The binder covers an acidic patch on a GrpB family protein from Mammaliicoccus, where a loop rich in carboxylates lies beside a helical stretch that exposes both charged and hydrophobic side chains. The binder is a nanobody of 114 residues, numbered sequentially along its chain rather than by an antibody scheme. All structures and outcomes here are computed, not measured, and real binding may differ.

Target sequence: MEVRLSDFDKDWRNMYLEECKIIKSILEDEVISFEHFGSTSIEGMKAKPVIDMMVIVKNIEKIDLFNDEFLSKGYDLAGEWGIKGRRLIRKGGINRTHHIHIYEQSNPER

Starting nanobody: DVQLQESGGGLVQAGGSLRLSCAASGSVDDLNRMGWWRQAPGKEREFVARISKRGSTFLADSVKGRFTISIDSAENTLALQMNRLKPEDTAVYYCFAMNDNVYWGQGTQVTVSS

A model of the two together, with the target as the first chain:
Amino acid sequence: MEVRLSDFDKDWRNMYLEECKIIKSILEDEVISFEHFGSTSIEGMKAKPVIDMMVIVKNIEKIDLFNDEFLSKGYDLAGEWGIKGRRLIRKGGINRTHHIHIYEQSNPER
Amino acid sequence: DVQLQESGGGLVQAGGSLRLSCAASGSVDDLNRMGWWRQAPGKEREFVARISKRGSTFLADSVKGRFTISIDSAENTLALQMNRLKPEDTAVYYCFAMNDNVYWGQGTQVTVSS
Repeated sequence: MEVRLSDFDKDWRNMYLEECKIIKSILEDEVISFEHFGSTSIEGMKAKPVIDMMVIVKNIEKIDLFNDEFLSKGYDLAGEWGIKGRRLIRKGGINRTHHIHIYEQSNPER
Repeated sequence: DVQLQESGGGLVQAGGSLRLSCAASGSVDDLNRMGWWRQAPGKEREFVARISKRGSTFLADSVKGRFTISIDSAENTLALQMNRLKPEDTAVYYCFAMNDNVYWGQGTQVTVSS
């Protein structure tokens, strides 16, 4: 089981890194940094837990200009979803794989 | 500062073609993205197409296969070739450009008659 947990953690890290590439291809120079967090970044979890990741951007209102590109890549757009100045986007539909939290660098809620 | 000037709008019959142009001037060297949005009467502005500095393009589903976006970097001129136009394409078309700021043109009217 420990071998499977190690491989499992490697898979989660790779899923995070591949998603960073996709998001970077859409947002390009608007991205300041990426961060992997939540249960998939710290300890092994059950198969197919949701990857939580943070994307820090220069200007959050400019992110709304990219909505059609996100939609075309299969993301679901949830807007602020209760946190002012955040954009929450998600991937996987009914088989949710990623929650992507987009914040401006100065946002205190991050 | 960046100034954007659209041209090429007009009246055309359904099935016809138009080519829109947008000339960018001023501090254009750091622009990383240009494109087009449109606004029909009584509707919100909607995305049409964009091209990035790295050459990637993206078109809205409603215009894929009919519209082509391109840029002449020597002239700093963005173009939108619009083919097989439909009455639903009737709108004011706005050029946009982006660096750390977002810039909009004044708009050019496209009217497609049935």

The target's loop contributes Glu28, Asp29 and Glu30, and the helical stretch contributes Lys62, Leu65, Phe66, Asp68, Glu69 and Ser72. Each trial makes one or more replacements in the template, meaning the best design so far, and is compared with it.

Q: Is the variant with Arg50 to Phe, in the binder's CDR2, a weaker or stronger partner for the target?

A: Weaker, the prediction suggests. Arg50 forms a salt bridge with the target's Glu69, which an uncharged ring cannot do. The variant has no reliable placement on the target, so the lost charge pairing is only a likely cause. The starting design remains the template.

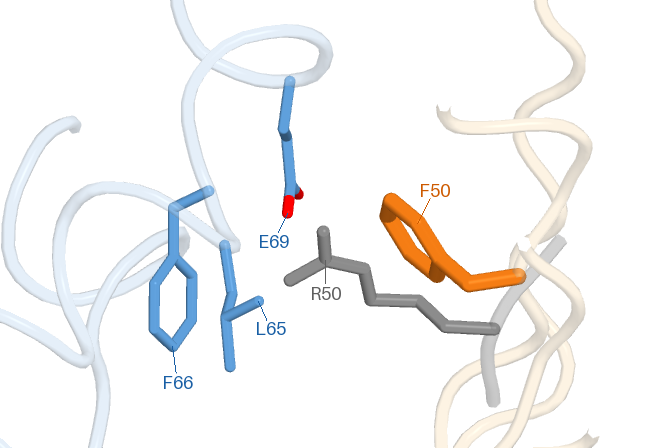
Arg50 to Phe near Leu65, Phe66 and Glu69, with the old side chain in gray, the new one in orange and target residues in blue. The close-ups each come from a single predicted structure, whose polar contacts are dashed; the description keeps to bonds found in a majority of the models.

Q: Does Asp100 to Gln, in CDR3, retain, exceed or fall short of the template's binding?

A: It is predicted to retain it. Both residues hydrogen-bond to the target's Lys62 through their own backbone, which probably explains why the side chain matters little. The template keeps Asp100.

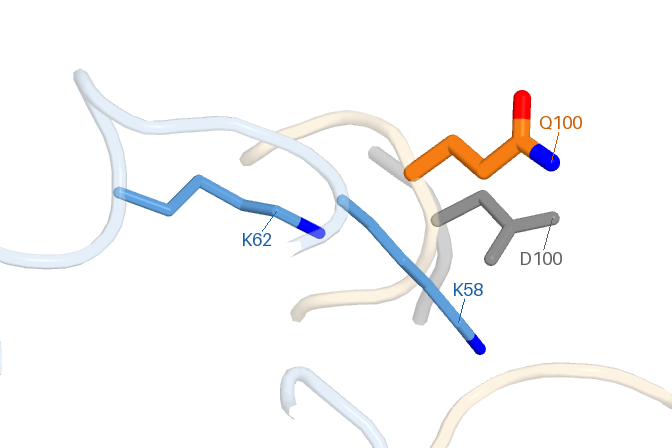
Asp100 to Gln, with the target's Lys58 and Lys62.

Q: Is there any binding penalty from Arg33 to Phe in CDR1, together with Asn101 to Lys in CDR3?

A: None; the pair is a predicted bonus. Arg33 forms salt bridges with the target's Glu28 and Glu69, hydrogen-bonds to the backbone of Ile26 and rests against Phe66. Phe33 gives up the polar bonds and lies against Glu28 and Phe66. Asn101 only grazes the target's Lys62, and Lys101 makes no lasting contact.

An aromatic ring may suit the surface around Phe66, while Lys101 adds positive charge to a binder facing an acidic patch, but their contributions cannot be separated. Both enter the template.

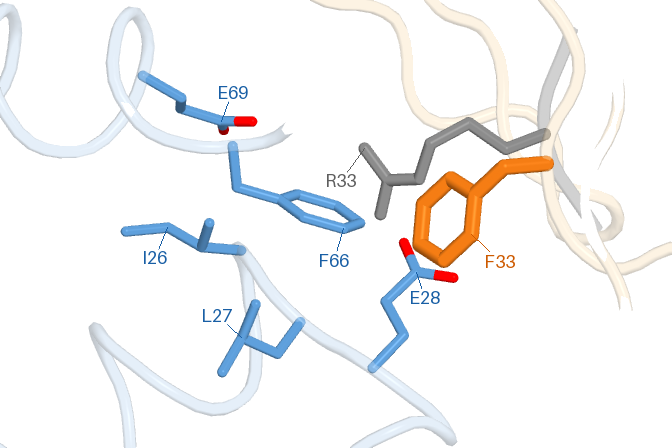
Arg33 to Phe, with the target's Ile26, Leu27, Glu28, Phe66 and Glu69.

Q: Does Asn32 to Thr, in CDR1, weaken the interaction between binder and target?

A: No, the modelled interaction is essentially unaffected. Either small polar side chain just brushes the target's Glu30, so there seems little to gain or lose. Asn32 stays.

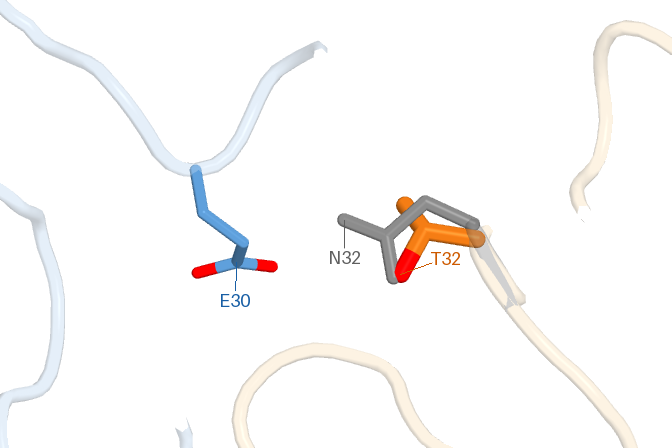
Asn32 to Thr beside the target's Glu30.

Q: Does Ser52 to Thr, in CDR2, make a weaker or stronger partner?

A: A weaker one, by prediction. Ser52 hydrogen-bonds to the target's Glu28, whereas Thr52 merely leans on it. The binder's Ser56 also loses its bond to Glu28, and Arg50 loses the hold it has in this template on the Leu65 backbone and Phe66. The binder's Asp100 gains a backbone bond to Lys62, evidently without compensating. Threonine still has a hydroxyl, so its extra methyl group may be crowding a tight spot. The template keeps Ser52.

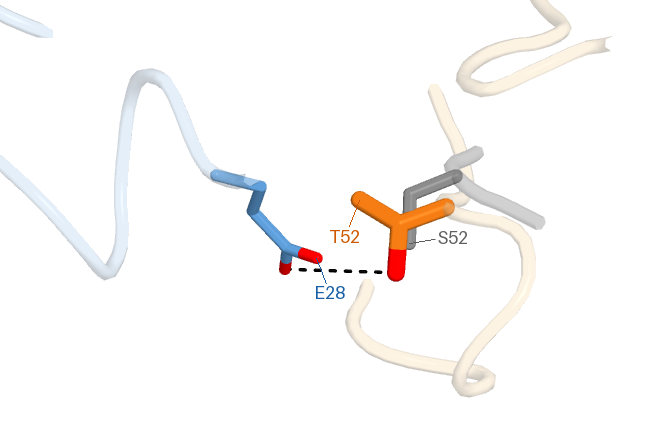
Ser52 to Thr beside the target's Glu28.

Q: With Arg50 to His, does the variant retain, exceed or fall short of the template's binding?

A: It falls far short in the prediction. Arg50 hydrogen-bonds to the target's Leu65 backbone, lies against Phe66 and pairs with Glu69. His50 still touches Phe66, but the backbone bond disappears, the salt bridge becomes a hydrogen bond, and the binder shifts on the target. Shorter and mostly uncharged, histidine seems unable to do all that arginine does. Arg50 stays.

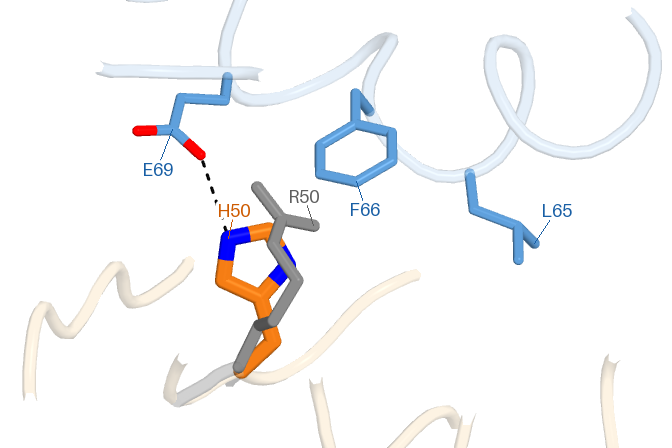
Arg50 to His, with the target's Leu65, Phe66 and Glu69.

Q: Any binding penalty from Arg50 to Phe, now that the template carries Phe33 and Lys101?

A: Yes, a large predicted penalty. The variant finds no dependable binding position. A ring might pack against the target's Phe66, but it can neither pair with Glu69 nor bond to the Leu65 backbone as Arg50 does. The template is unchanged.

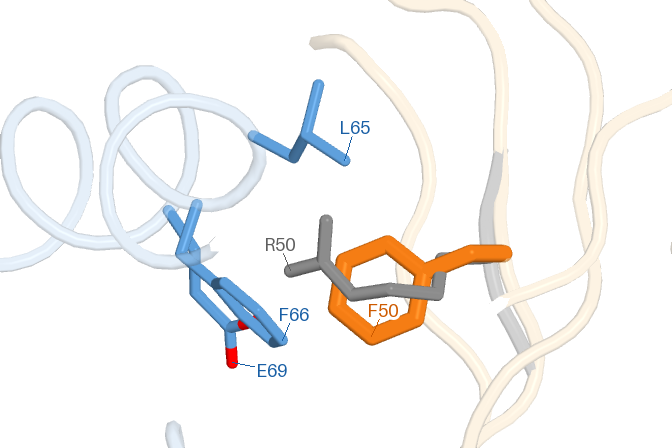
Arg50 to Phe laid onto the template's pose, with the target's Leu65, Phe66 and Glu69.

Q: Do Arg50 to Met and Ser52 to Asn, made together in CDR2, weaken the interaction?

A: Yes, the computed interaction is much weaker, and the binder's placement becomes uncertain. Methionine is long and flexible like arginine but has no charge for the target's Glu69. Asparagine can form hydrogen bonds, yet is bulkier than the serine that bonds to Glu28. Either or both could be responsible, and neither is kept.

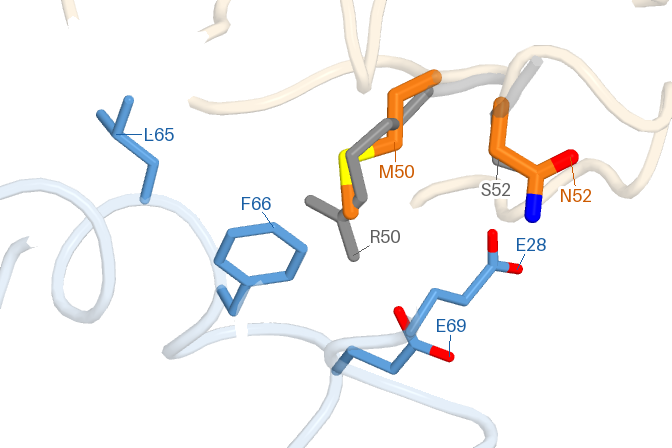
Arg50 to Met and Ser52 to Asn laid onto the template's pose, with the target's Glu28, Leu65, Phe66 and Glu69.

Q: Is the Asn32 to Ser variant a weaker or stronger partner for the target?

A: Apparently neither, going by the prediction. Ser32 hydrogen-bonds to the target's Glu30, which Asn32 only skims. A bond at the edge of the interface may be worth little when water can bond to the same groups. The template keeps Asn32.

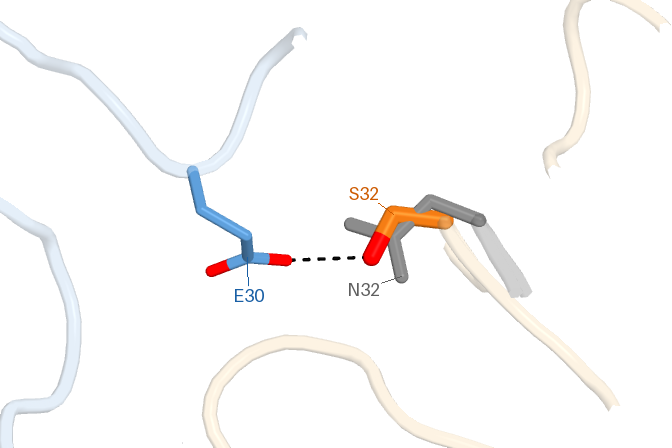
Asn32 to Ser beside the target's Glu30.

Q: Does combining Phe33 to His with Ser52 to Thr retain, exceed or fall short of the template's binding?

A: It is expected to fall far short, and no trustworthy arrangement of the complex emerges. Histidine puts a smaller, more polar ring where Phe33 meets the target's Glu28 and Phe66. Thr52 is already unfavorable alone, probably because it disturbs bonding to Glu28. His33 may add to the harm, but it is not tested by itself. Both are dropped.

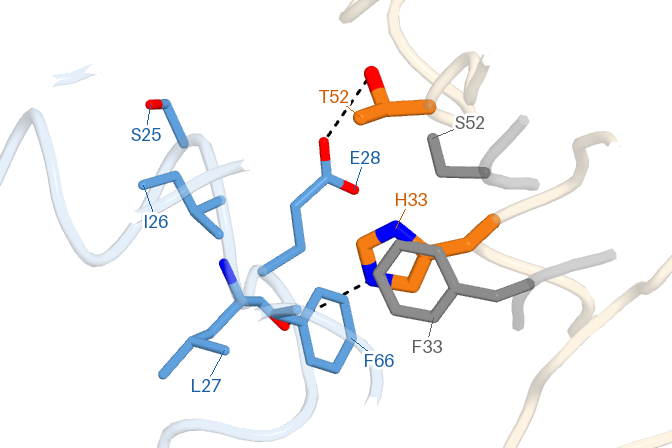
Phe33 to His and Ser52 to Thr, with the target's Ser25, Ile26, Leu27, Glu28 and Phe66.

Q: Does Asn32 to Ile carry any binding penalty?

A: Yes, a penalty is predicted. Where Asn32 lightly touches the target's Glu30, Ile32 lightly touches both Asp29 and Glu30, and the binder's Arg50 loses contact with the Leu65 backbone and Phe66. Since Thr and Ser are tolerated here, a wholly nonpolar side chain may be a poor neighbor for these carboxylates. Asn32 stays.

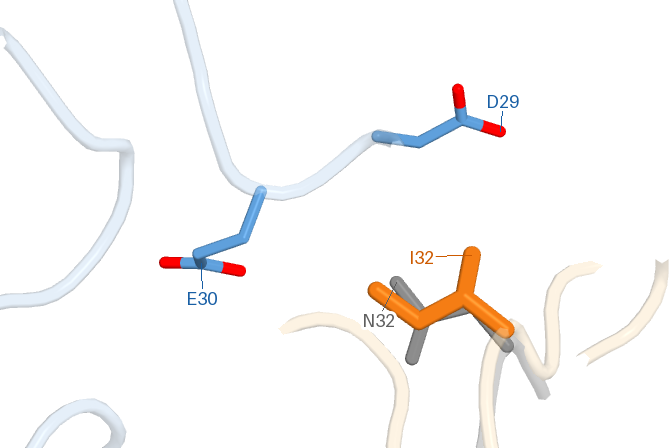
Asn32 to Ile, with the target's Asp29 and Glu30.

Q: Does Ser52 to Arg weaken the interaction between binder and target?

A: Yes, it weakens the modelled interaction greatly and leaves the binding position unresolved. A positive charge might seem a natural partner for the target's Glu28, but arginine is far larger than the serine that bonds there. As with threonine, lack of room is a plausible explanation. Ser52 stays.

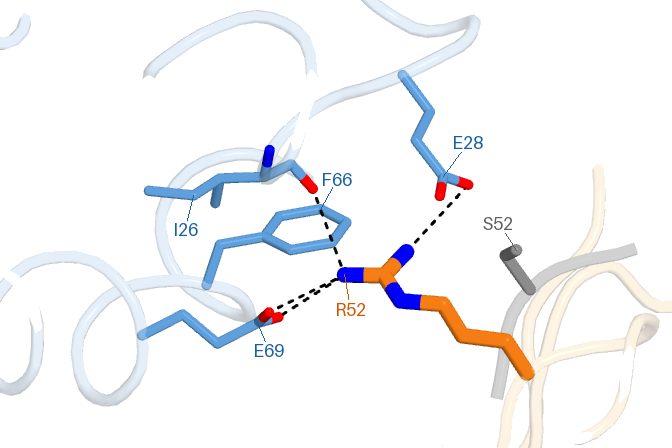
Ser52 to Arg, with the target's Ile26, Glu28, Phe66 and Glu69.

Q: Is the variant with Phe33 to Asp and Arg50 to Thr a weaker or stronger partner?

A: Much weaker, the prediction indicates, with no credible placement. Asp33 removes the ring that lies against the target's Phe66 and brings negative charge toward Glu28. Thr50 is short and cannot form arginine's salt bridge with Glu69. Both plausibly hurt, in unknown shares, and the template is unchanged.

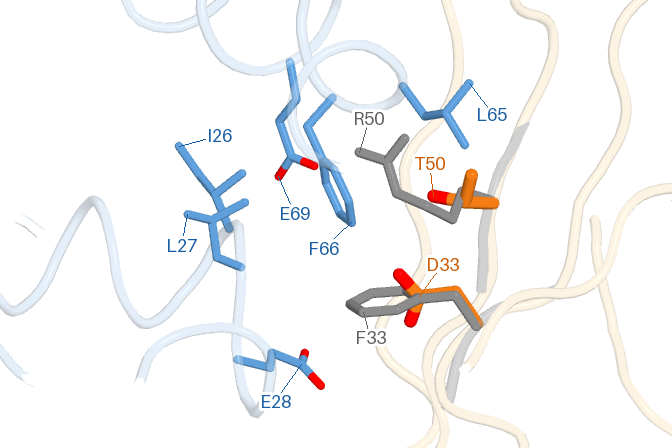
Phe33 to Asp and Arg50 to Thr laid onto the template's pose, with target residues including Glu28, Leu65, Phe66 and Glu69.

Q: Does Arg54 to Tyr, in CDR2, retain, exceed or fall short of the template's binding?

A: It is predicted to exceed it. Arg54 rests on the target's Glu28 and forms a salt bridge with Asp29. Tyr54 lies against both and hydrogen-bonds to Asp29, although the binder's Ser56 loses its bond to Glu28. A broad ring that can also donate a hydrogen bond may fit this loop better than a flexible charged chain. Tyr54 joins the template.

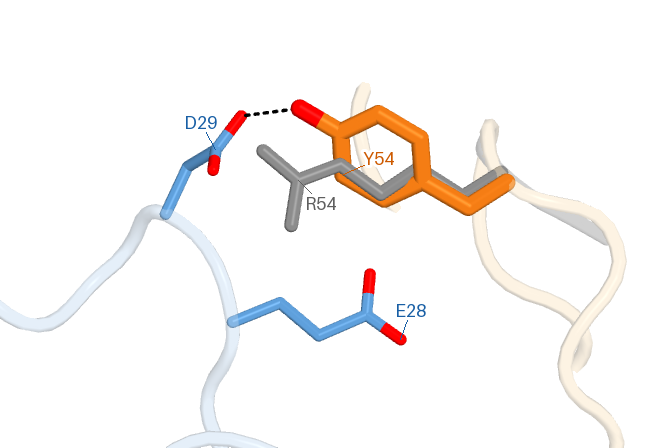
Arg54 to Tyr, with the target's Glu28 and Asp29.

Q: Any binding penalty from Asn99 to Leu, in CDR3?

A: None; the computed effect is a bonus. Both residues bond to the target's Lys62 through their backbone, so the direct contact does not explain the gain. Elsewhere on the binder, Phe33 now reaches Leu27, Met98 reaches Glu30 and Ser56 regains its bond to Glu28, while Tyr54 slips off Glu28. Leucine may act indirectly, by altering how CDR3 settles. Leu99 is carried forward.

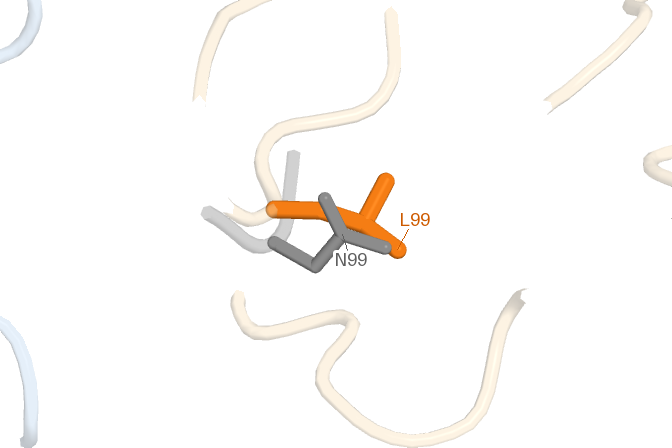
Asn99 to Leu, with no target residue close enough to be drawn.

Q: Does Met98 to Lys, in CDR3, weaken the interaction?

A: Yes, the predicted interaction is far weaker, and the binder has no well-defined position. Met98 nestles against the target's Glu30, Lys62, Leu65 and Phe66. Lysine is similar in length, but would probably push a charge against hydrophobic side chains and close to the positive Lys62. Met98 stays.

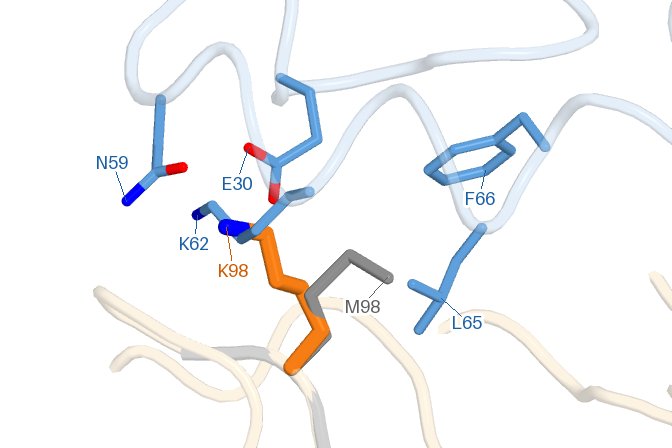
Met98 to Lys laid onto the template's pose, with the target's Glu30, Asn59, Lys62, Leu65 and Phe66.

Q: Do Tyr54 to Val and Met98 to Ile together make a weaker or stronger partner?

A: A much weaker one, as modelled. Val54 loses tyrosine's hydrogen bond and packing with the target's Asp29 and scarcely reaches Glu28. Ile98 keeps methionine's contacts with Lys62, Leu65 and Phe66 but misses Glu30. The binder's Asp100 also moves its backbone bond from Asn59 to Lys62. Both new side chains are shorter and branched, so lost reach may be the cause, though neither can be singled out. Neither is kept.

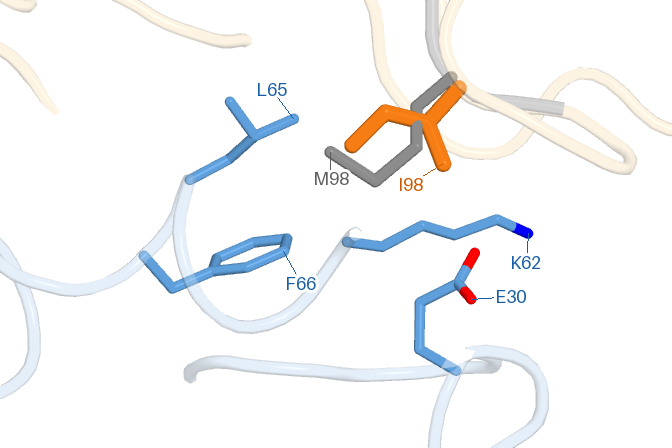
Met98 to Ile, with the target's Glu30, Lys62, Leu65 and Phe66.

The best design overall carries Arg33 to Phe, Arg54 to Tyr, Asn99 to Leu and Asn101 to Lys. It is predicted to bind far better than the starting nanobody, although confidence in its interface is only moderate.

Final nanobody: DVQLQESGGGLVQAGGSLRLSCAASGSVDDLNFMGWWRQAPGKEREFVARISKYGSTFLADSVKGRFTISIDSAENTLALQMNRLKPEDTAVYYCFAMLDKVYWGQGTQVTVSS

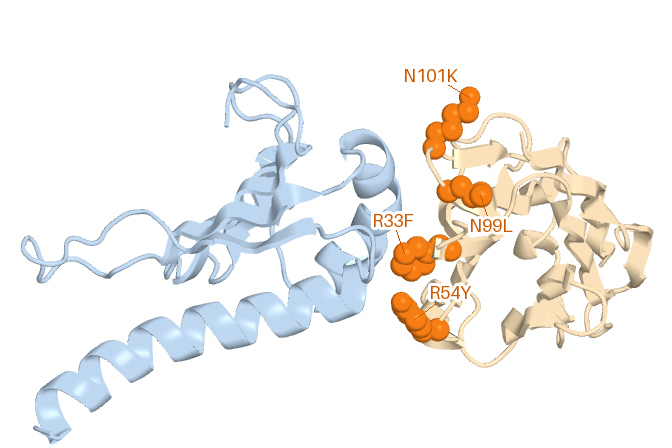
The whole final complex, with the target in pale blue, the binder in pale orange and the side chains that differ from the start as orange spheres.

Against the target's helical stretch, the predictions favor Arg50, whose length and charge let it pair with Asp68 and Glu69 and bond to the Leu65 backbone. They also favor hydrophobic cover for Leu65 and Phe66, notably from Met98 and from Phe33, which is adopted together with Lys101. The binder's Trp37, Phe47, Phe58, Phe96, Val102 and Trp104 pack along this stretch too, but are untested.

Along the acidic loop, they favor a small Ser52 bonding to Glu28 and Tyr54 bonding to Asp29, with the untested Ser56 and Lys53 in support. Position 32 accepts small polar residues. Positions 99 and 100 meet the target through their backbone, with Leu preferred to Asn at 99.

The replacements to avoid, by these predictions, are those that remove Arg50, enlarge Ser52, put Ile at 32 or Lys at 98, or shorten 54 and 98 together. Acidic as this surface is, it appears to reward positive charge only where the side chain fits.